Q: What is the target, and where does the binder sit?

A: It is a probable 2-phosphosulfolactate phosphatase from Bacteroidota, possibly just one domain. The binder, a nanobody, covers a helical face with adjoining strands and loops. All structures and outcomes here are model-based predictions, untested by experiment.

Q: These are the sequences, numbered sequentially rather than by an antibody scheme.

Target: MSGKEQKLELAFTPLLFRHDALSAPYVVVLIDILRATTSICTAFAHGVEAMIPVASLEEARHYKEWGYIIAAEREGIKPDFADLGNSAFHFMKPKLRGKTIVYSTTNGTQAFSVVGYTIDVVIGAFVNLSTLTKWLIEDGRNIYLLCAGWKGNFNLEDTVFAGALAASLMQSSQIIIQSDAVMASIDLWNLAKNNLAEYLLKTEHSQRLKRLGLDDVIPYSLTFDTCPVVPVARNGMIRLATQTNHEHFYD

Starting nanobody: QVQLQESGGGLVQAGGSLRLSCAASGTIYDFNIMGWYRQAPGKQREWVAGIPVPGDTKYADFVKGRFTISRDNAKNTVFLQMNSLKPEDTAVYYCNRMISREPDENEPWGKGTQVTVSS

In silico complex, binder last:
């Protein structure tokens, strides 16, 4: 029991992410609560086969010529060429079952570029919190929480979720925390948890979504465990984590 | 700063084969759809083949089954297997991300790799 240890680290923004902050092997948990990681978890919970995160709108537009379904947004707004925006509700449509979706957002998909392609990235949101916690403990790698923030800046909703996940993980004796960032996120979670919606509706990003008329998804984004899935980005594609008798996340 | 390194070119007799390689220094998330292009002397750069991350492929009409594009997403590397080469395939070959089939001169281009097919 005490011989298996997983170190837990947190970057409050992609600008603070450092590949050398944890020893390998580690997994990154990408956190973009409003809206990217909530939308991704929702898509996979509703039967989407795969998602392809694309940082460039130009490449996302070109994927349409290859026959792919495009979900895209820039600063909340769906570009005209895209089939879908970035509302979790758009990914609940039955016609998306078994489909591969190209996905490009202002903030969330650019966070994948910071991590790079050689490290597994798992998708975290309130909607998959318990399932993700269990998966991370069984996986056993060191855990690096990455808050996408907003244009390089700290945001509350991502950090509060990071604190919620850290607090859930700490129930296992395997988790070792010696990071001020992780401790601060847990304190922020404890401050917010009993009034989560009230606390997070005042954030800069919540207010931006409200001004754009895109805030209908916010209450959903703060629900717990409606998406019992763990989407994993590996080699440029997001798919559901699979588990075999001998492997945690490889086919 | 993204860098593209093409390799594998050379001199080959008509009917021969070459395999080109392309290494990109950026992440796969920034180089999602990759393509090969070529430029013969005195001609404009033209599209040869494309491959997005899932691996389905498209080819220019002149390829006619002679070339195969492939990729290794784990290594962020793209290849062009060229068979049944003709003198008209002589060109500098370039890889780049595909924001369209038309070459975009505003994109960063590598030095390319020379393919010369003798009759």
């Amino acid at each position: 029991m005490s011989g298996k240890e997983q170190k837990l680290e947190l970057a409050f923004t992609p600008l603070l992410f450092r590949h050398d902050a944890l020893s390998a092997p580690y997994v990154v948990v990408l956190i973009d609560i409003l809206r990217a990681t909530t939308s991704i978890c929702t898509a996979f919970a509703h039967g989407v086969e795969a998602m392809i995160p694309v940082a460039s709108l130009e490449e996302a537009r070109h994927y349409k010529e290859w026959g792919y379904i495009i979900a895209a947004e820039r600063e909340g707004i769906k570009p005209d060429f895209a089939d879908l925006g970035n509302s979790a509700f758009h990914f609940m449509k039955p016609k998306l079952r078994g489909k591969t979706i190209v996905y490009s957002t202002t903030n969330g998909t650019q966070a994948f570029s910071v991590v790079g392609y050689t490290i597994d990235v798992v998708i975290g949101a309130f909607v998959n919190l318990s399932t993700l916690t269990k998966w991370l403990i069984e996986d056993g790698r060191n855990i690096y929480l990455l808050c996408a923030g907003w244009k390089g800046n700290f945001n509350l909703e991502d950090t509060v979720f990071a604190g919620a996940l850290a607090a859930s993980l700490m129930q296992s004796s395997q988790i070792i925390i010696q990071s001020d960032a992780v401790m601060a996120s847990i304190d922020l979670w404890n401050l917010a948890k009993n009034n989560l919606a009230e606390y997070l509706l005042k954030t800069e990003h919540s207010q931006r979504l409200k001004r754009l008329g895109l805030d209908d998804v916010i209450p959903y984004s703060l629900t717990f465990d409606t998406c019992p899935v763990v989407p994993v980005a590996r080699n440029g594609m997001i798919r559901l984590a699979t588990q075999t008798n001998h492997e945690h996340f490889y086919d | 700063q993204v860098q593209l390194q093409e390799s594998g070119g050379g001199l080959v007799q008509a009917g021969g084969s070459l395999r080109l390689s392309c290494a990109a220094s950026g992440t796969i998330y920034d180089f999602n759809i990759m393509g090969w292009y070529r430029q013969a002397p005195g001609k404009q750069r033209e599209w040869v083949a494309g491959i997005p991350v899932p691996g389905d492929t498209k080819y220019a009409d002149f390829v006619k089954g002679r070339f195969t594009i492939s990729r290794d997403n784990a290594k962020n590397t793209v290849f062009l297997q060229m068979n049944s080469l003709k003198p008209e395939d002589t060109a500098v070959y370039y890889c780049n991300r595909m924001i369209s089939r038309e070459p975009d001169e505003n994109e960063p281009w590598g030095k390319g790799t020379q393919v010369t097919v003798s009759s």

Which residues form the site?

A: The target's helix presents E58, E59, H62, Y63, E65 and W66, with Y68 just beyond. Alongside lie its I52 to A55, F112 to Y117 and N235 to M237. Every edit is to the binder.

Q: The first step pairs I51L in CDR2 with I99R in CDR3. I51 grazes the target's W66, and I99 rests against its E58. Is predicted binding preserved, improved or reduced?

A: Greatly reduced, and the model cannot place the binder reliably. Arginine might seem to suit a glutamate, but with both edits together, neither can be singled out.

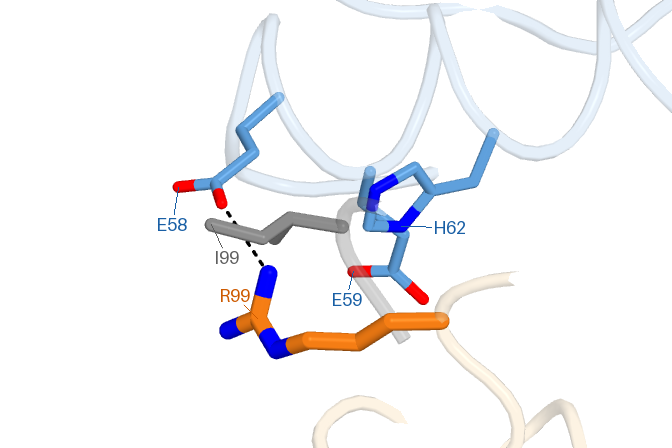
I99R near the target's E58, E59 and H62, with the old side chain gray, the new one orange and target residues blue. Each close-up shows one of several predicted models, with close polar atoms joined by dashes; only those that persist from model to model count as bonds in the text.

Q: Next is I99L alone, at that contact with the target's E58. Which way does predicted affinity shift?

A: Neither way, really, so the starting design stays. Leucine also lies against E58, though the binder's D30 loses its hydrogen bond to the target's S113. Either greasy side chain can probably cover the glutamate's hydrocarbon stem.

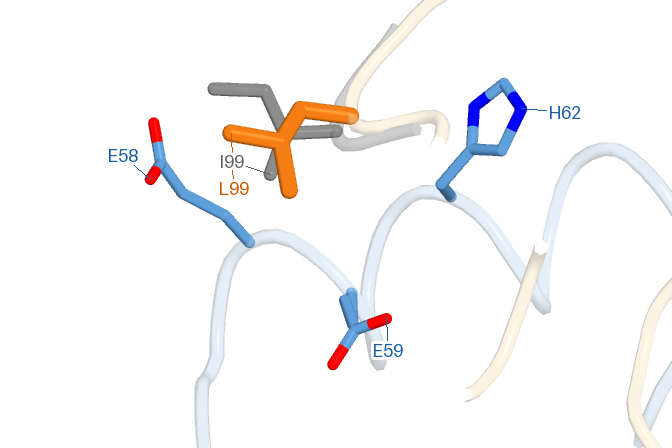
I99L beside the target's E58, E59 and H62.

Q: G50S adds a side chain in CDR2, where glycine only brushes the target's W66. True or false: it is predicted to outperform the best design so far.

A: False, it falls far behind, with no dependable bound arrangement. There may be little room for a side chain beside that tryptophan.

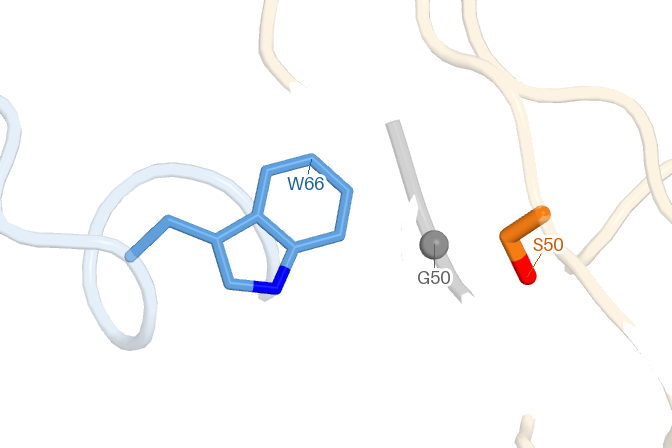
G50S beside the target's W66.

Q: I51E puts a charge where isoleucine skims the target's W66. Is modelled binding preserved, improved or reduced?

A: Sharply reduced, and the docking becomes uncertain. This position usually points into a nanobody's core, so a charge could unsettle the base of CDR2.

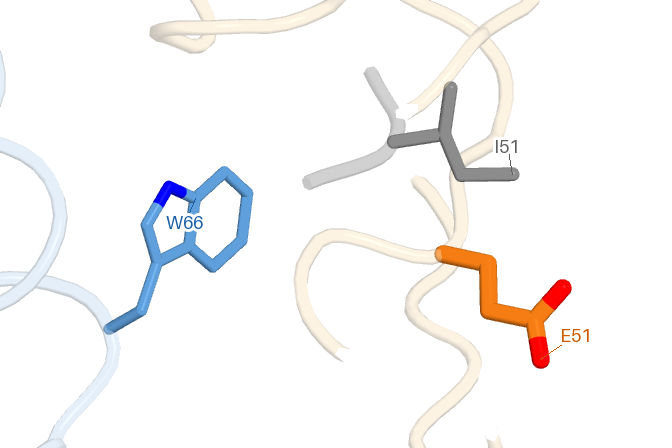
I51E near the target's W66.

Q: T27S removes a methyl group in CDR1, where threonine touches the target's S113 and G116. Which way is affinity expected to move?

A: Steeply downward. Serine holds no lasting contact, and the binder's I28 leaves the target's Y117, N235 and G236, while its F31 moves against P53, F112 and S113. Threonine's branch may help hold the loop's shape.

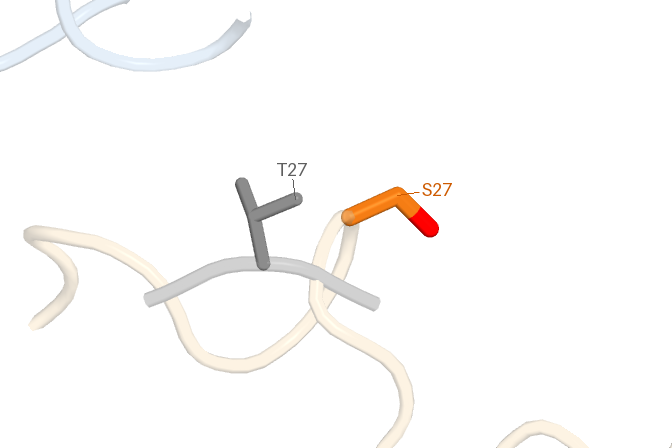
T27S, with the old binder laid onto the new pose and no target residue close enough to draw.

Q: P54A replaces a CDR2 proline that lies against the target's I52, Y63 and Y68. True or false: it should outperform the best design so far.

A: True, it is predicted to bind better, and it carries forward. Alanine meets the target's M237 instead, and the binder's V53 reaches I52. Hydrogen bonds from V53's backbone to the target's Y63 and from D30 to S113 disappear. Removing the rigid ring may let the loop settle against those hydrophobic residues.

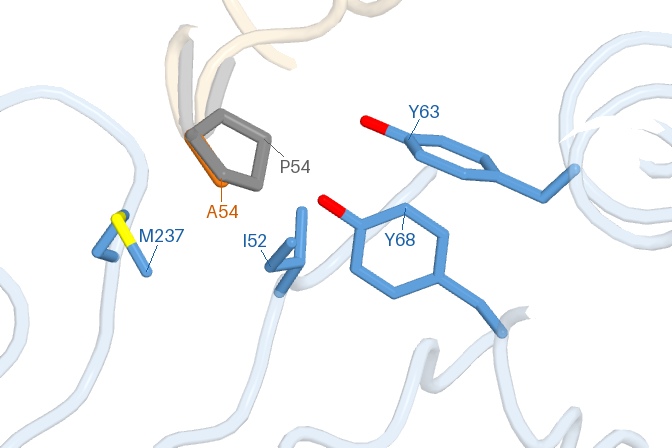
P54A among the target's I52, Y63, Y68 and M237.

Q: R101Y changes a CDR3 arginine that hardly reaches the target's H62. Is predicted binding preserved, improved or reduced?

A: Improved, so it joins P54A. Tyrosine lies against the target's H62 and E65, and the binder's I99 now also touches E59. A flat ring probably covers this helix surface better than a flexible, charged chain.

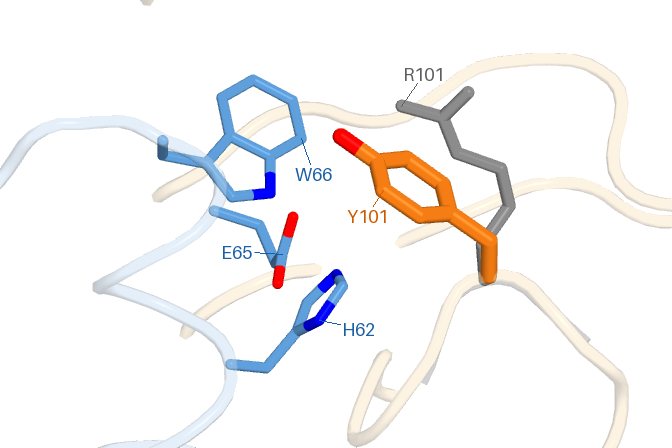
R101Y beside the target's H62, E65 and W66.

Q: D56S shortens a CDR2 aspartate that touches and hydrogen-bonds to the target's Y68. In which direction does computed affinity go?

A: Far downward. Serine only grazes W66 and Y68, and the binder's K58 loses its hydrogen bond to the backbone of the target's E65. V53 regains its bond to Y63, but serine seems too short to replace the carboxylate.

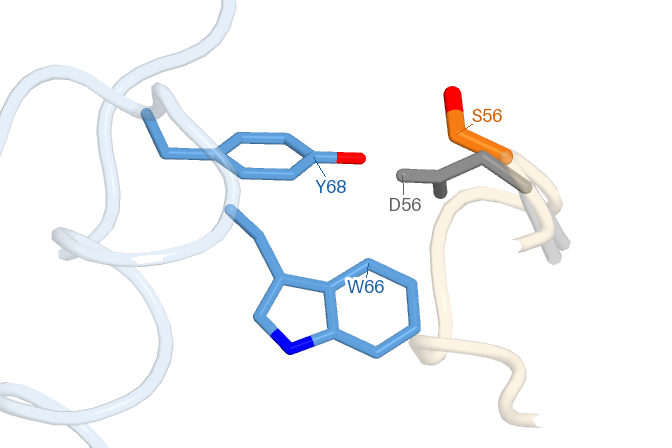
D56S near the target's W66 and Y68.

Q: Now D30N comes with Y101R. D30, in CDR1, lightly touches the target's A55, E59 and S113, while Y101 covers H62 and E65. True or false: the pair is predicted to beat the best design so far.

A: False, it does much worse. Neither new residue keeps a stable contact, and CDR1 shifts, with F31 engaging the target as T27 and I28 lose contacts. Undoing the tyrosine probably costs something, so D30N's share is unknown.

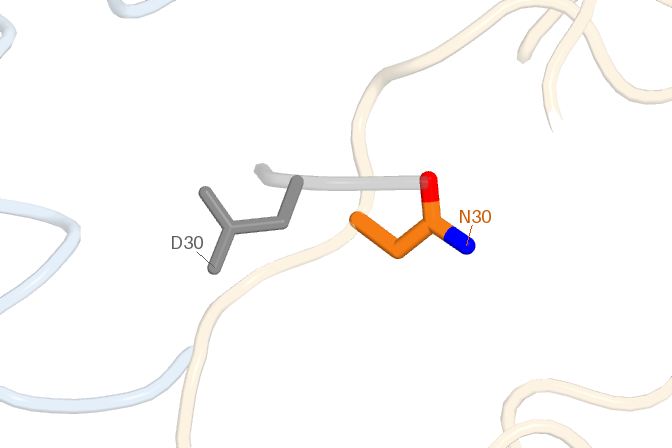
D30N, with the old binder laid onto the new pose and no target residue near enough to show.

Q: I99L returns, with isoleucine now against both E58 and E59 of the target. Is expected binding preserved, improved or reduced?

A: Roughly preserved, and isoleucine stays. Leucine touches both glutamates, though the binder's T27 slips off the target's S113 and its R97 off E59. Again, the exact branching appears unimportant.

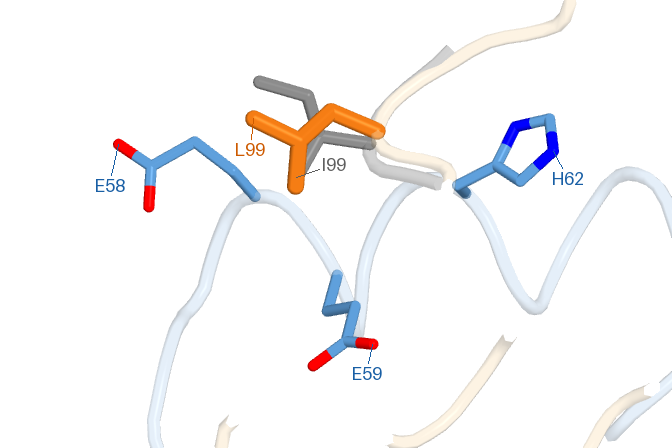
I99L near the target's E58, E59 and H62.

Q: S100G and Y101W come together in CDR3. S100 just brushes the target's H62, and Y101 lies against H62 and E65. Which way does predicted affinity shift?

A: Upward, and both edits are kept. Glycine remains marginal, while tryptophan touches the target's H62, E65 and W66 and hydrogen-bonds to E65. The binder's T27 contact with S113 and K58 bond to E65 are lost. The larger ring and its NH donor plausibly help, perhaps aided by glycine's flexibility, but neither edit is isolated.

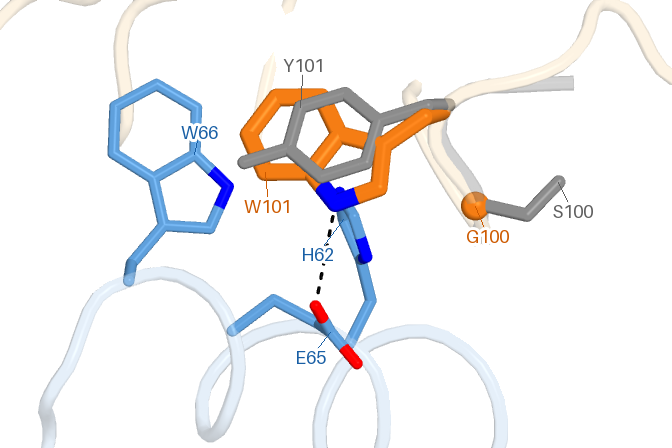
Y101W and S100G beside the target's H62, E65 and W66.

Q: Y29F removes a hydroxyl in CDR1. Y29 nestles among the target's P53, F112, Y117 and G236, with a backbone-to-backbone hydrogen bond to A55. True or false: the variant should outperform the best design so far.

A: False, it is predicted to be far weaker, with no trustworthy placement. Phenylalanine keeps the ring and backbone, so the hydroxyl seems to matter, though the contacts don't show why.

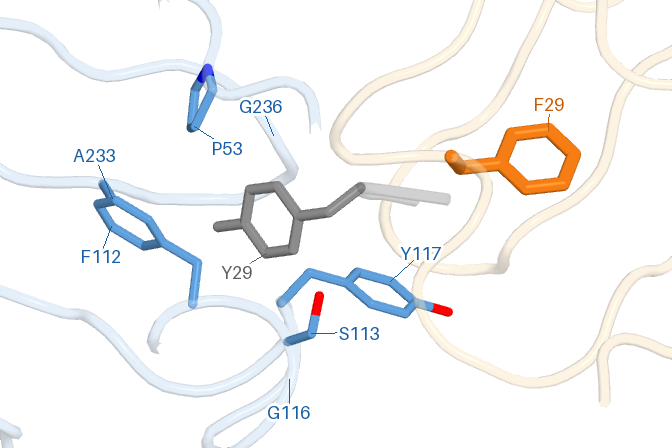
Y29F laid onto the earlier design's pose, among target residues including P53, F112, Y117 and G236.

Q: D56E lengthens the aspartate that hydrogen-bonds to the target's Y68. Is modelled binding preserved, improved or reduced?

A: Heavily reduced, and no convincing complex emerges. The charge is unchanged, so, taken with the serine result, this suggests that aspartate's precise reach matters.

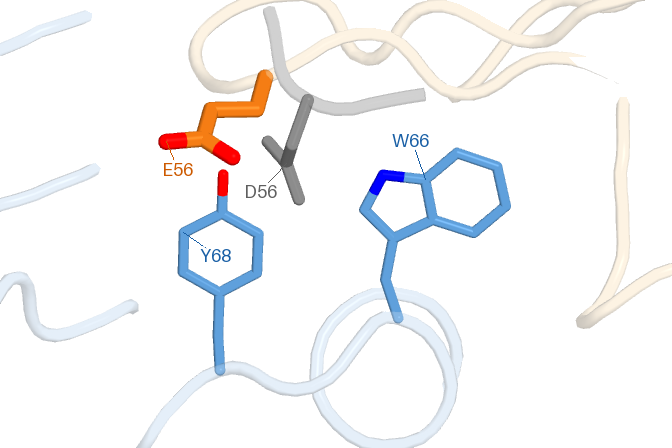
D56E near the target's W66 and Y68.

Q: G50I puts a branched side chain where glycine skims the target's W66. Which way is affinity expected to move?

A: A long way down. Isoleucine does press against W66, and the binder's T27 and D30 regain the target's S113. But its D56 loses the bond to Y68, V53 leaves I52, and Y29 leaves Y117. As with serine, added bulk probably pushes the binder out of position.

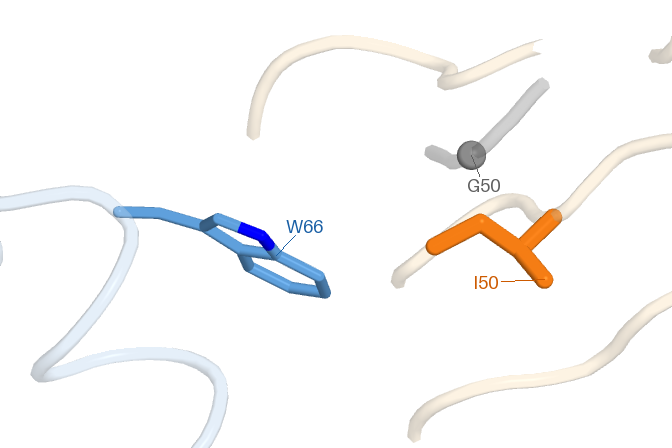
G50I beside the target's W66.

Q: P52F in CDR2 is paired with I99Q. P52 sits against the target's Y63 and W66, and I99 against E58. True or false: the pair is predicted to outperform the best design so far.

A: False, it trails badly, and its position on the target is unresolved. Phenylalanine may crowd the aromatic residues, or glutamine may be too polar, but the effects cannot be separated.

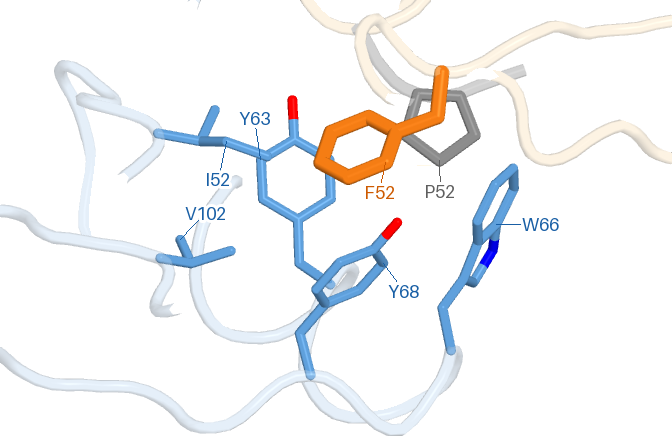
P52F among the target's I52, Y63, W66, Y68 and V102.

Q: Which design is best overall?

A: The one carrying P54A, S100G and R101W. It is predicted to bind far better than the start, with a confidently modelled interface.

Final nanobody: QVQLQESGGGLVQAGGSLRLSCAASGTIYDFNIMGWYRQAPGKQREWVAGIPVAGDTKYADFVKGRFTISRDNAKNTVFLQMNSLKPEDTAVYYCNRMIGWEPDENEPWGKGTQVTVSS

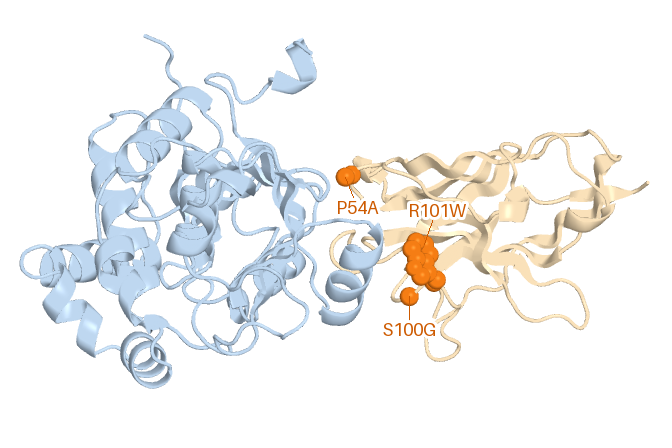
The final complex, with the target pale blue, the binder pale orange and side chains that differ from the start as orange spheres.

Q: What does this target want from a binder?

A: In CDR1, the predictions favor tyrosine at 29, set among the target's P53, F112, Y117 and G236, and threonine over serine at 27. The binder's I28, N32 and I33 also carry the interface, the latter two against the helix, though none is varied here.

In CDR2, they favor glycine at 50 beside the target's W66, alanine over proline at 54 near M237, and aspartate at 56 to hydrogen-bond with Y68. In CDR3, they favor isoleucine or leucine at 99 against E58, and an aromatic ring at 101 over H62 and E65, ideally tryptophan with glycine before it.

They argue against bulk at 50, a negative charge at 51, losing the hydroxyl at 29, and shortening or lengthening the aspartate at 56.